# Fitting a helical minibinder to a TetR/AcrR regulator

The binder covers a mostly helical surface in the C-terminal half of a TetR/AcrR family transcriptional regulator from Alphaproteobacteria. Nonpolar patches alternate there with polar and charged side chains, bordered by the target's tail. The binder has 69 residues, forming two helices joined by a loop.

Target sequence: MSEARRGRPIQYDPEVALQRARDVFWLTGFAASSLDALSAATGMNRPSLFGAFGNKEELYIATLERYRDESVDALRDMLSGAQSLRVELAEVYEKSTDFYLASNEAARGCLLIGTASVEAPHRPAVQRVLAESLGAFNAVIEARMQKAINDGEISSRTDAGALASVASAVLHSLAVRARAGATRHELDQLSKTAVELLCGPIDPGE

Starting binder: SSSRKNSFLFFQLMPQMQKIHDILDKIIEAVKKNGGNVPNPEVKKLARELQKAVKEYDAIMDKIEEEGQ

All structures and outcomes here are computed, not measured: each change in binding reflects how a model rates the predicted interface. Every candidate makes swaps in the working design, the best binder so far, and is compared with it.

## 1. D25K + Q51N

The binder's Asp25, in helix 1, forms a salt bridge with the target's Arg177, while Gln51, in helix 2, grazes the target's Ala162 and Val166. The candidate scores far below the working design and cannot be placed reliably. Lysine would confront Arg177 with a like charge, a plausible cause, although Q51N may contribute.

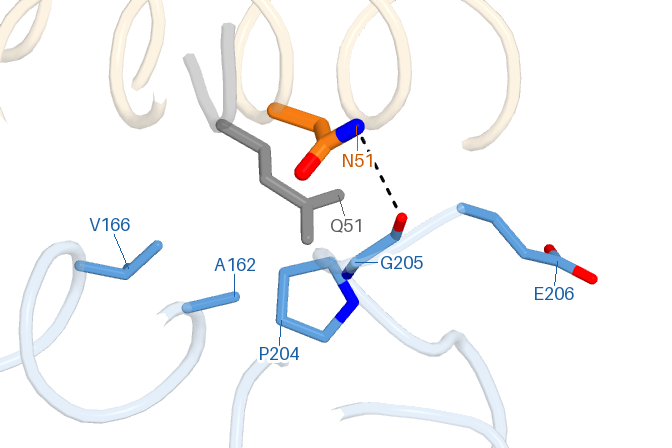
Q51N near the target's Ala162 and Val166, with the old side chain gray, the new one orange and target residues blue. Dashes in these pictures mark polar contacts in a single prediction; the description keeps to bonds found in a majority of the models.

## 2. D25T + A47M

Asp25 again gives up its charge, and Ala47, in helix 2 and just reaching the target's Leu197, becomes methionine. Predicted binding weakens sharply, leaving no dependable pose. Both Asp25 replacements remove the partner for Arg177, suggesting that the bridge matters, though neither comes alone.

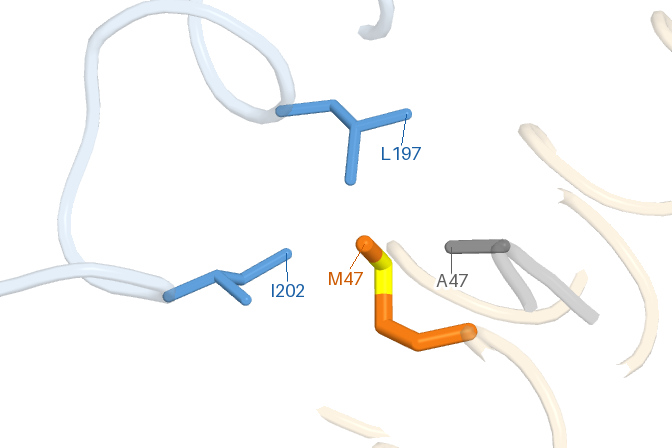
A47M beside the target's Leu197 and Ile202.

## 3. S1G + R48Q + Y57L

The binder's Ser1 has no lasting target contact. In helix 2, Arg48 pairs with the target's Glu206 and Tyr57 brushes its Leu134. This candidate underperforms in silico. Gln48 rests against the target's Pro204, while Gly1 and Leu57 hold no stable contact. Losing the charge pair or the aromatic ring could explain the decline.

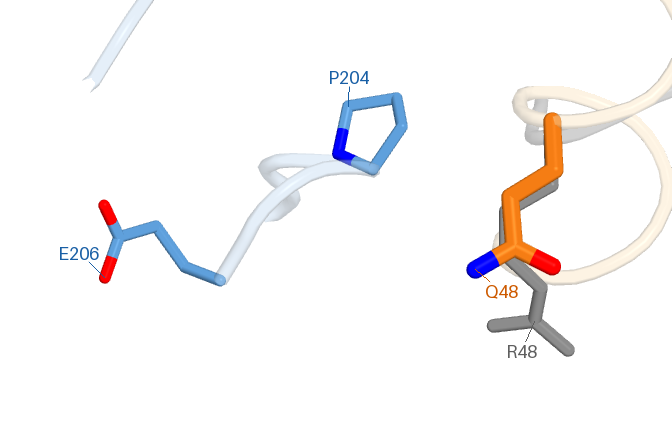
R48Q with the target's Pro204 and Glu206.

## 4. L24M + V54I + D58T

The binder's Leu24 lies against the target's Leu190. On helix 2, Val54 covers the target's Ser165 and Val166, and Asp58 hydrogen-bonds to Ser165. The result is a much poorer predicted binder, with an uncertain pose. Longer side chains at 24 and 54 might crowd the interface, but the swaps cannot be separated.

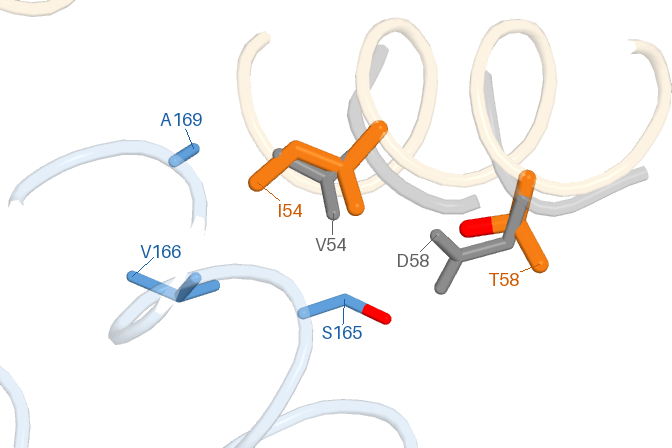
V54I + D58T opposite the target's Ser165, Val166 and Ala169.

## 5. I20M + V38Y + K44W

Val38, in the binder's loop, nestles against the target's Thr193, Glu196 and Leu197. Ile20 and Lys44 only skim the target's Ala169 and Glu206, respectively. The candidate falls far behind in silico, and its placement is unresolved. Tyrosine may be too large for the valine's site, though the bulky tryptophan is also suspect.

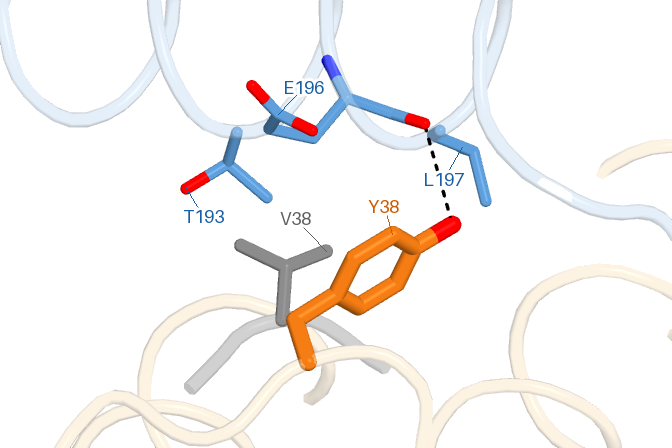
V38Y at the target's Thr193, Glu196 and Leu197.

## 6. I28V + A47R

The binder's Ile28, in helix 1, contacts the target's Gln189, Leu190 and Thr193, and Ala47 lightly meets its Leu197. Predicted binding is essentially unchanged, so the starting binder remains the working design. Val28 keeps only Leu190, while Arg47 hydrogen-bonds to the Leu197 backbone and lies along Leu197 and Ile202. Gains and losses may cancel.

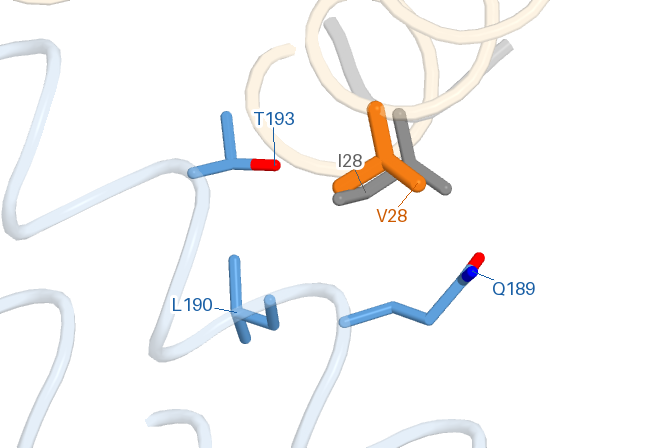
I28V facing the target's Gln189, Leu190 and Thr193.

## 7. H21I + Y57F

The binder's His21, in helix 1, hydrogen-bonds to the target's Ser173, touches Ser173 and Val176, and bonds to Arg177 through its backbone. Tyr57 grazes the target's Leu134. The candidate outperforms the working design in silico and replaces it.

Ile21 loses the Ser173 bond but keeps Val176 and the backbone bond, while Phe57 settles onto Leu134. The binder's Met14 also reaches the target's Ser117, and Asp58 bonds to its Asn138. Both swaps offer nonpolar side chains to nonpolar partners, which probably helps, though neither can claim the gain alone.

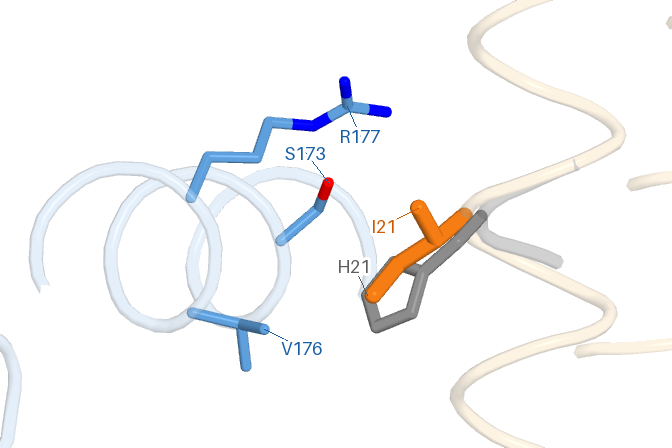
H21I alongside the target's Ser173, Val176 and Arg177.

## 8. M17L + V31Y

In helix 1, Met17 leans on the target's His172 and Val31 just reaches its Thr193. These swaps are predicted to weaken binding greatly, and no trustworthy pose emerges. Branched leucine may fit less well than flexible methionine, or tyrosine may lack room.

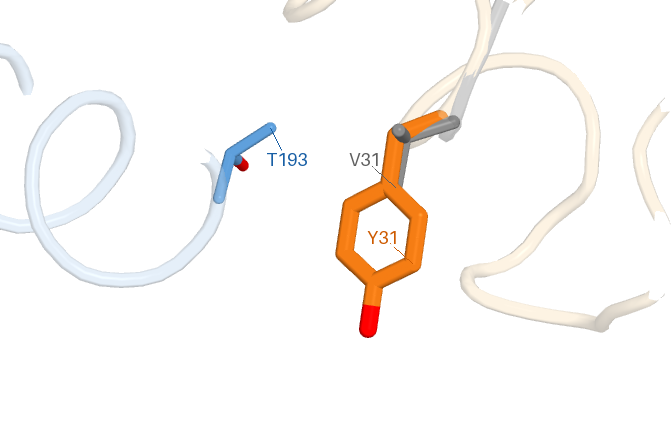
V31Y near the target's Thr193, with the variant laid onto the earlier design's pose.

## 9. F10M + Q51D + D58E

The binder's Phe10, in helix 1, sits among the target's Ala120, Pro121, Gln127 and Leu130. Gln51 now contacts the target's Pro204 and Gly205, and Asp58 bonds to its Asn138 and Ser165. The candidate scores far lower, without a credible placement. Removing a well-surrounded ring is one likely cost, and an acid at 51, near the target's acidic tail, may be another.

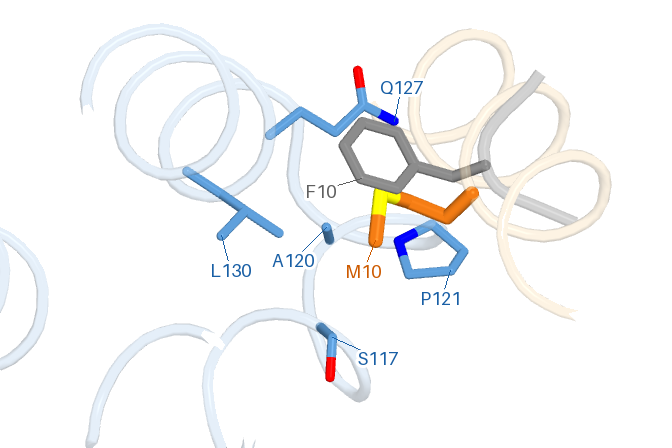
F10M among the target's Ala120, Pro121, Gln127 and Leu130, with the variant overlaid on the earlier pose.

## 10. V38T + D58K

The loop's Val38 touches the target's Thr193 and Glu196, while Asp58 hydrogen-bonds to its Asn138 and Ser165. Together the swaps give a far poorer predicted binder whose position is unclear. Threonine keeps valine's shape but trades a methyl for a hydroxyl, so this site may need a nonpolar group. This candidate alone cannot rule out the lysine.

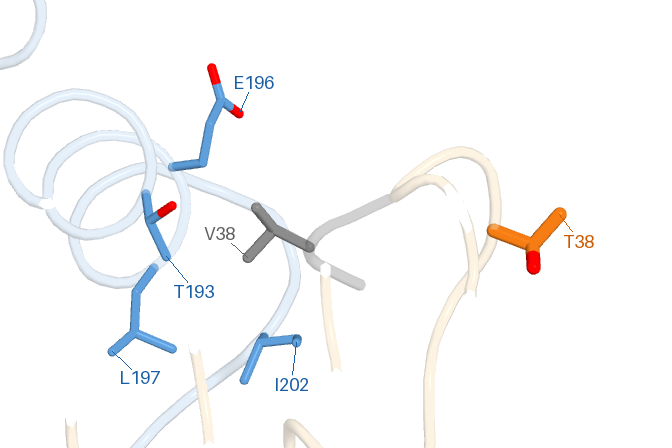
V38T by the target's Thr193, Glu196 and Leu197, with the variant superposed on the earlier pose.

## 11. L24E + I28V + D58K

The binder's Leu24 contacts the target's Val170 and Leu190, Ile28 also meets Leu190, and Asp58 bonds to Asn138 and Ser165. The candidate scores above the working design, and all three swaps carry forward.

Glu24 still touches Leu190, but adds a hydrogen bond to the target's Ser173 and a salt bridge with Arg177. Val28 retains Leu190, and Lys58 only brushes its former partners. Glutamate is the likeliest source of the gain, since it suits both the nonpolar and the polar parts of its site. Lysine is evidently tolerable at 58 here, which shifts suspicion for candidate 10 toward V38T.

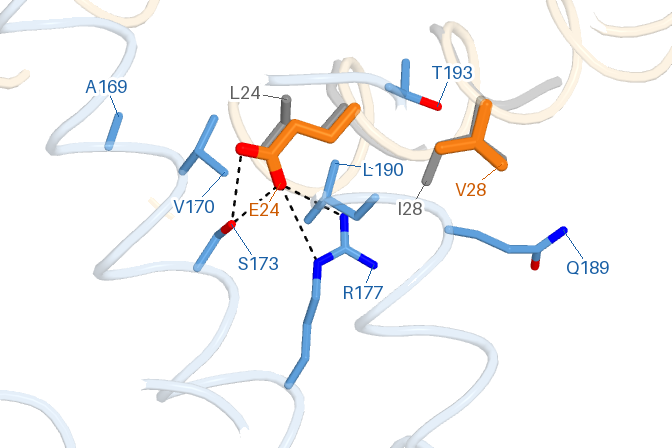
L24E + I28V with the target's Ser173, Arg177 and Leu190.

## 12. K32R + I64V + E65R

The binder's Lys32 skims the target's Gln189. Late in helix 2, Ile64 touches the target's Gln127 and Ala131, and Glu65 its Glu132. The candidate scores about level with the working design and is set aside. Arg32 finds no regular partner, Val64 keeps the isoleucine's contacts, and Arg65 meets Ala131. These peripheral positions seem permissive.

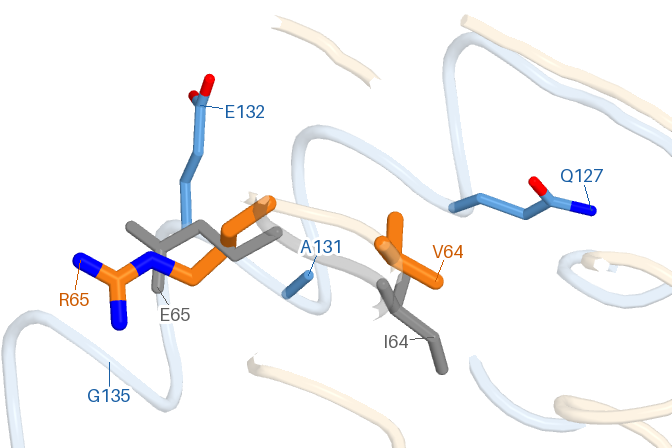
I64V + E65R near the target's Gln127, Ala131 and Glu132.

## 13. F11H + E24D

The binder's Phe11 rests on the target's Pro121, while Glu24 engages its Ser173, Arg177 and Leu190. In silico the candidate badly underperforms, and its pose is unreliable. Aspartate keeps the charge but may be too short to reach those partners, burying an unpaired acid. The more polar ring at 11 could also hurt.

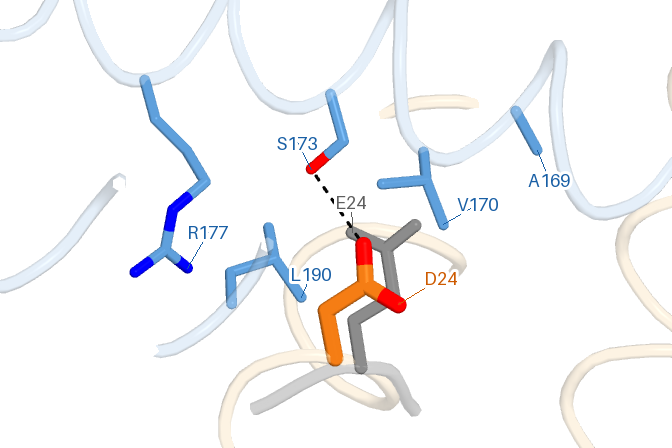
E24D with the target's Ser173, Arg177 and Leu190.

## 14. N6L + G68L

Near opposite ends of the binder, Asn6 touches and hydrogen-bonds to the target's Gln127, and Gly68 barely reaches its Arg128. The pair is predicted to strengthen binding and enters the working design. Leu6 only grazes Gln127, but Leu68 lies against Arg128 and hydrogen-bonds to it through the backbone. That new contact may be responsible, and leucine also favors helices more than either old residue.

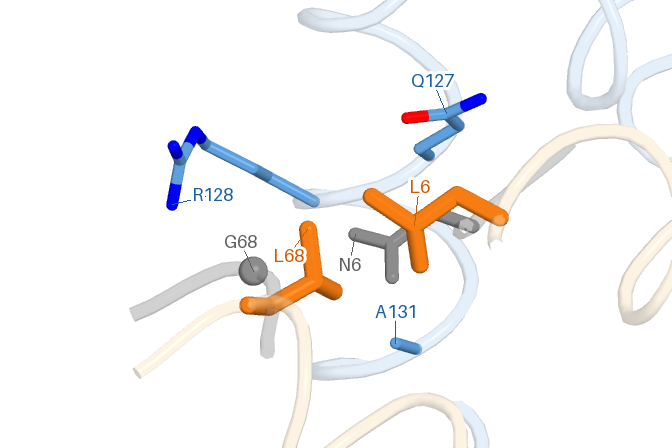
G68L + N6L near the target's Gln127, Arg128 and Ala131.

## 15. S7T + V38A + R48P

The binder's Ser7 hydrogen-bonds to the backbone of the target's Pro121. Val38 covers the target's Thr193, Glu196 and Leu197, and Arg48 touches its Glu206. The candidate scores far below the working design. Thr7 hardly meets Pro121, Ala38 and Pro48 lose stable contact, and the binder's Pro39 leaves the target's Pro201 and Ile202. Alanine probably underfills the site, while proline may distort helix 2.

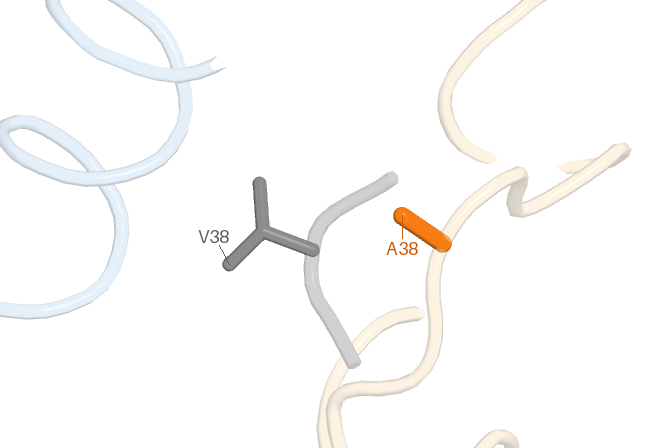
V38A, with the old binder laid onto the new pose and no target residue close enough to draw.

## 16. S7T + I64V

Ser7 bonds to the target's Pro121 backbone, and Ile64 now only skims its Ala131. Predicted binding holds about steady, and the working design stays. Thr7 keeps the bond and also rests against Pro121, while Val64 remains marginal. Threonine's hydroxyl apparently serves as well as serine's, pointing to V38A or R48P as the trouble in candidate 15.

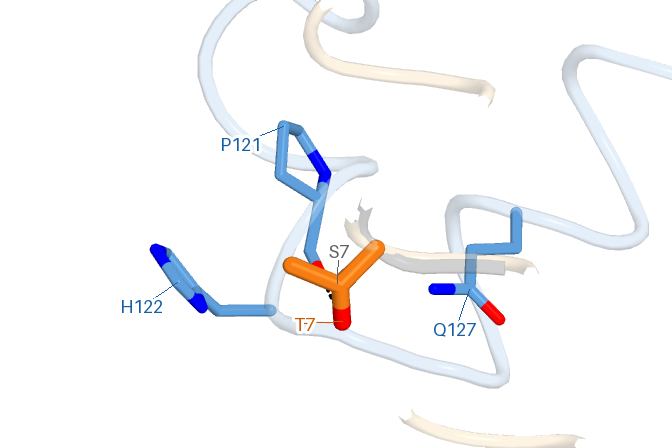
S7T beside the target's Pro121, His122 and Gln127.

## What this target wants

The best design is candidate 14, carrying N6L + H21I + L24E + I28V + Y57F + D58K + G68L. It is a far better predicted binder than the start, with a confidently modelled interface.

Final binder: SSSRKLSFLFFQLMPQMQKIIDIEDKIVEAVKKNGGNVPNPEVKKLARELQKAVKEFKAIMDKIEEELQ

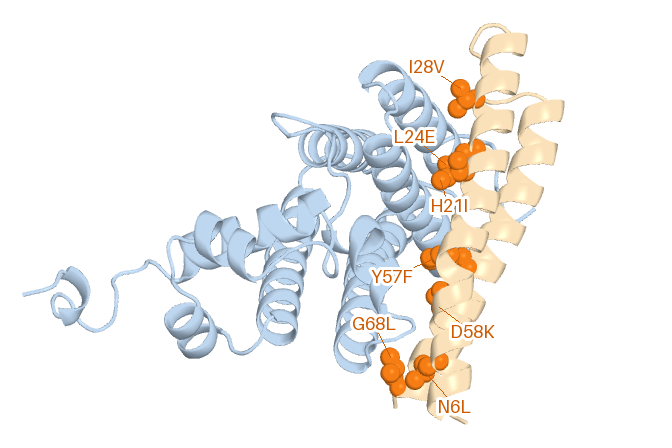
The final complex, with the target pale blue, the binder pale orange and side chains that differ from the start as orange spheres.

Because swaps came in groups, single-position preferences are inferences. At the center, the predictions favor Glu24 and Asp25 on the binder, both paired with the target's Arg177. Around them they favor nonpolar side chains: Ile21 on the target's Val176, Met17 on His172, Val28 on Leu190 and Val54 on Val166.

At one end, they favor the binder's Phe10 against the target's Ala120 and Leu130, a hydroxyl at 7 for the Pro121 backbone, and Leu68 against Arg128. At the other, they favor Val38 against the target's Thr193 and Leu197. Binder positions 32, 64 and 65 appear more forgiving, and 58 need not be acidic.

The predictions argue against removing the charge at 25, shortening the acid at 24, making 38 larger, smaller or more polar, and placing proline at 48 in helix 2.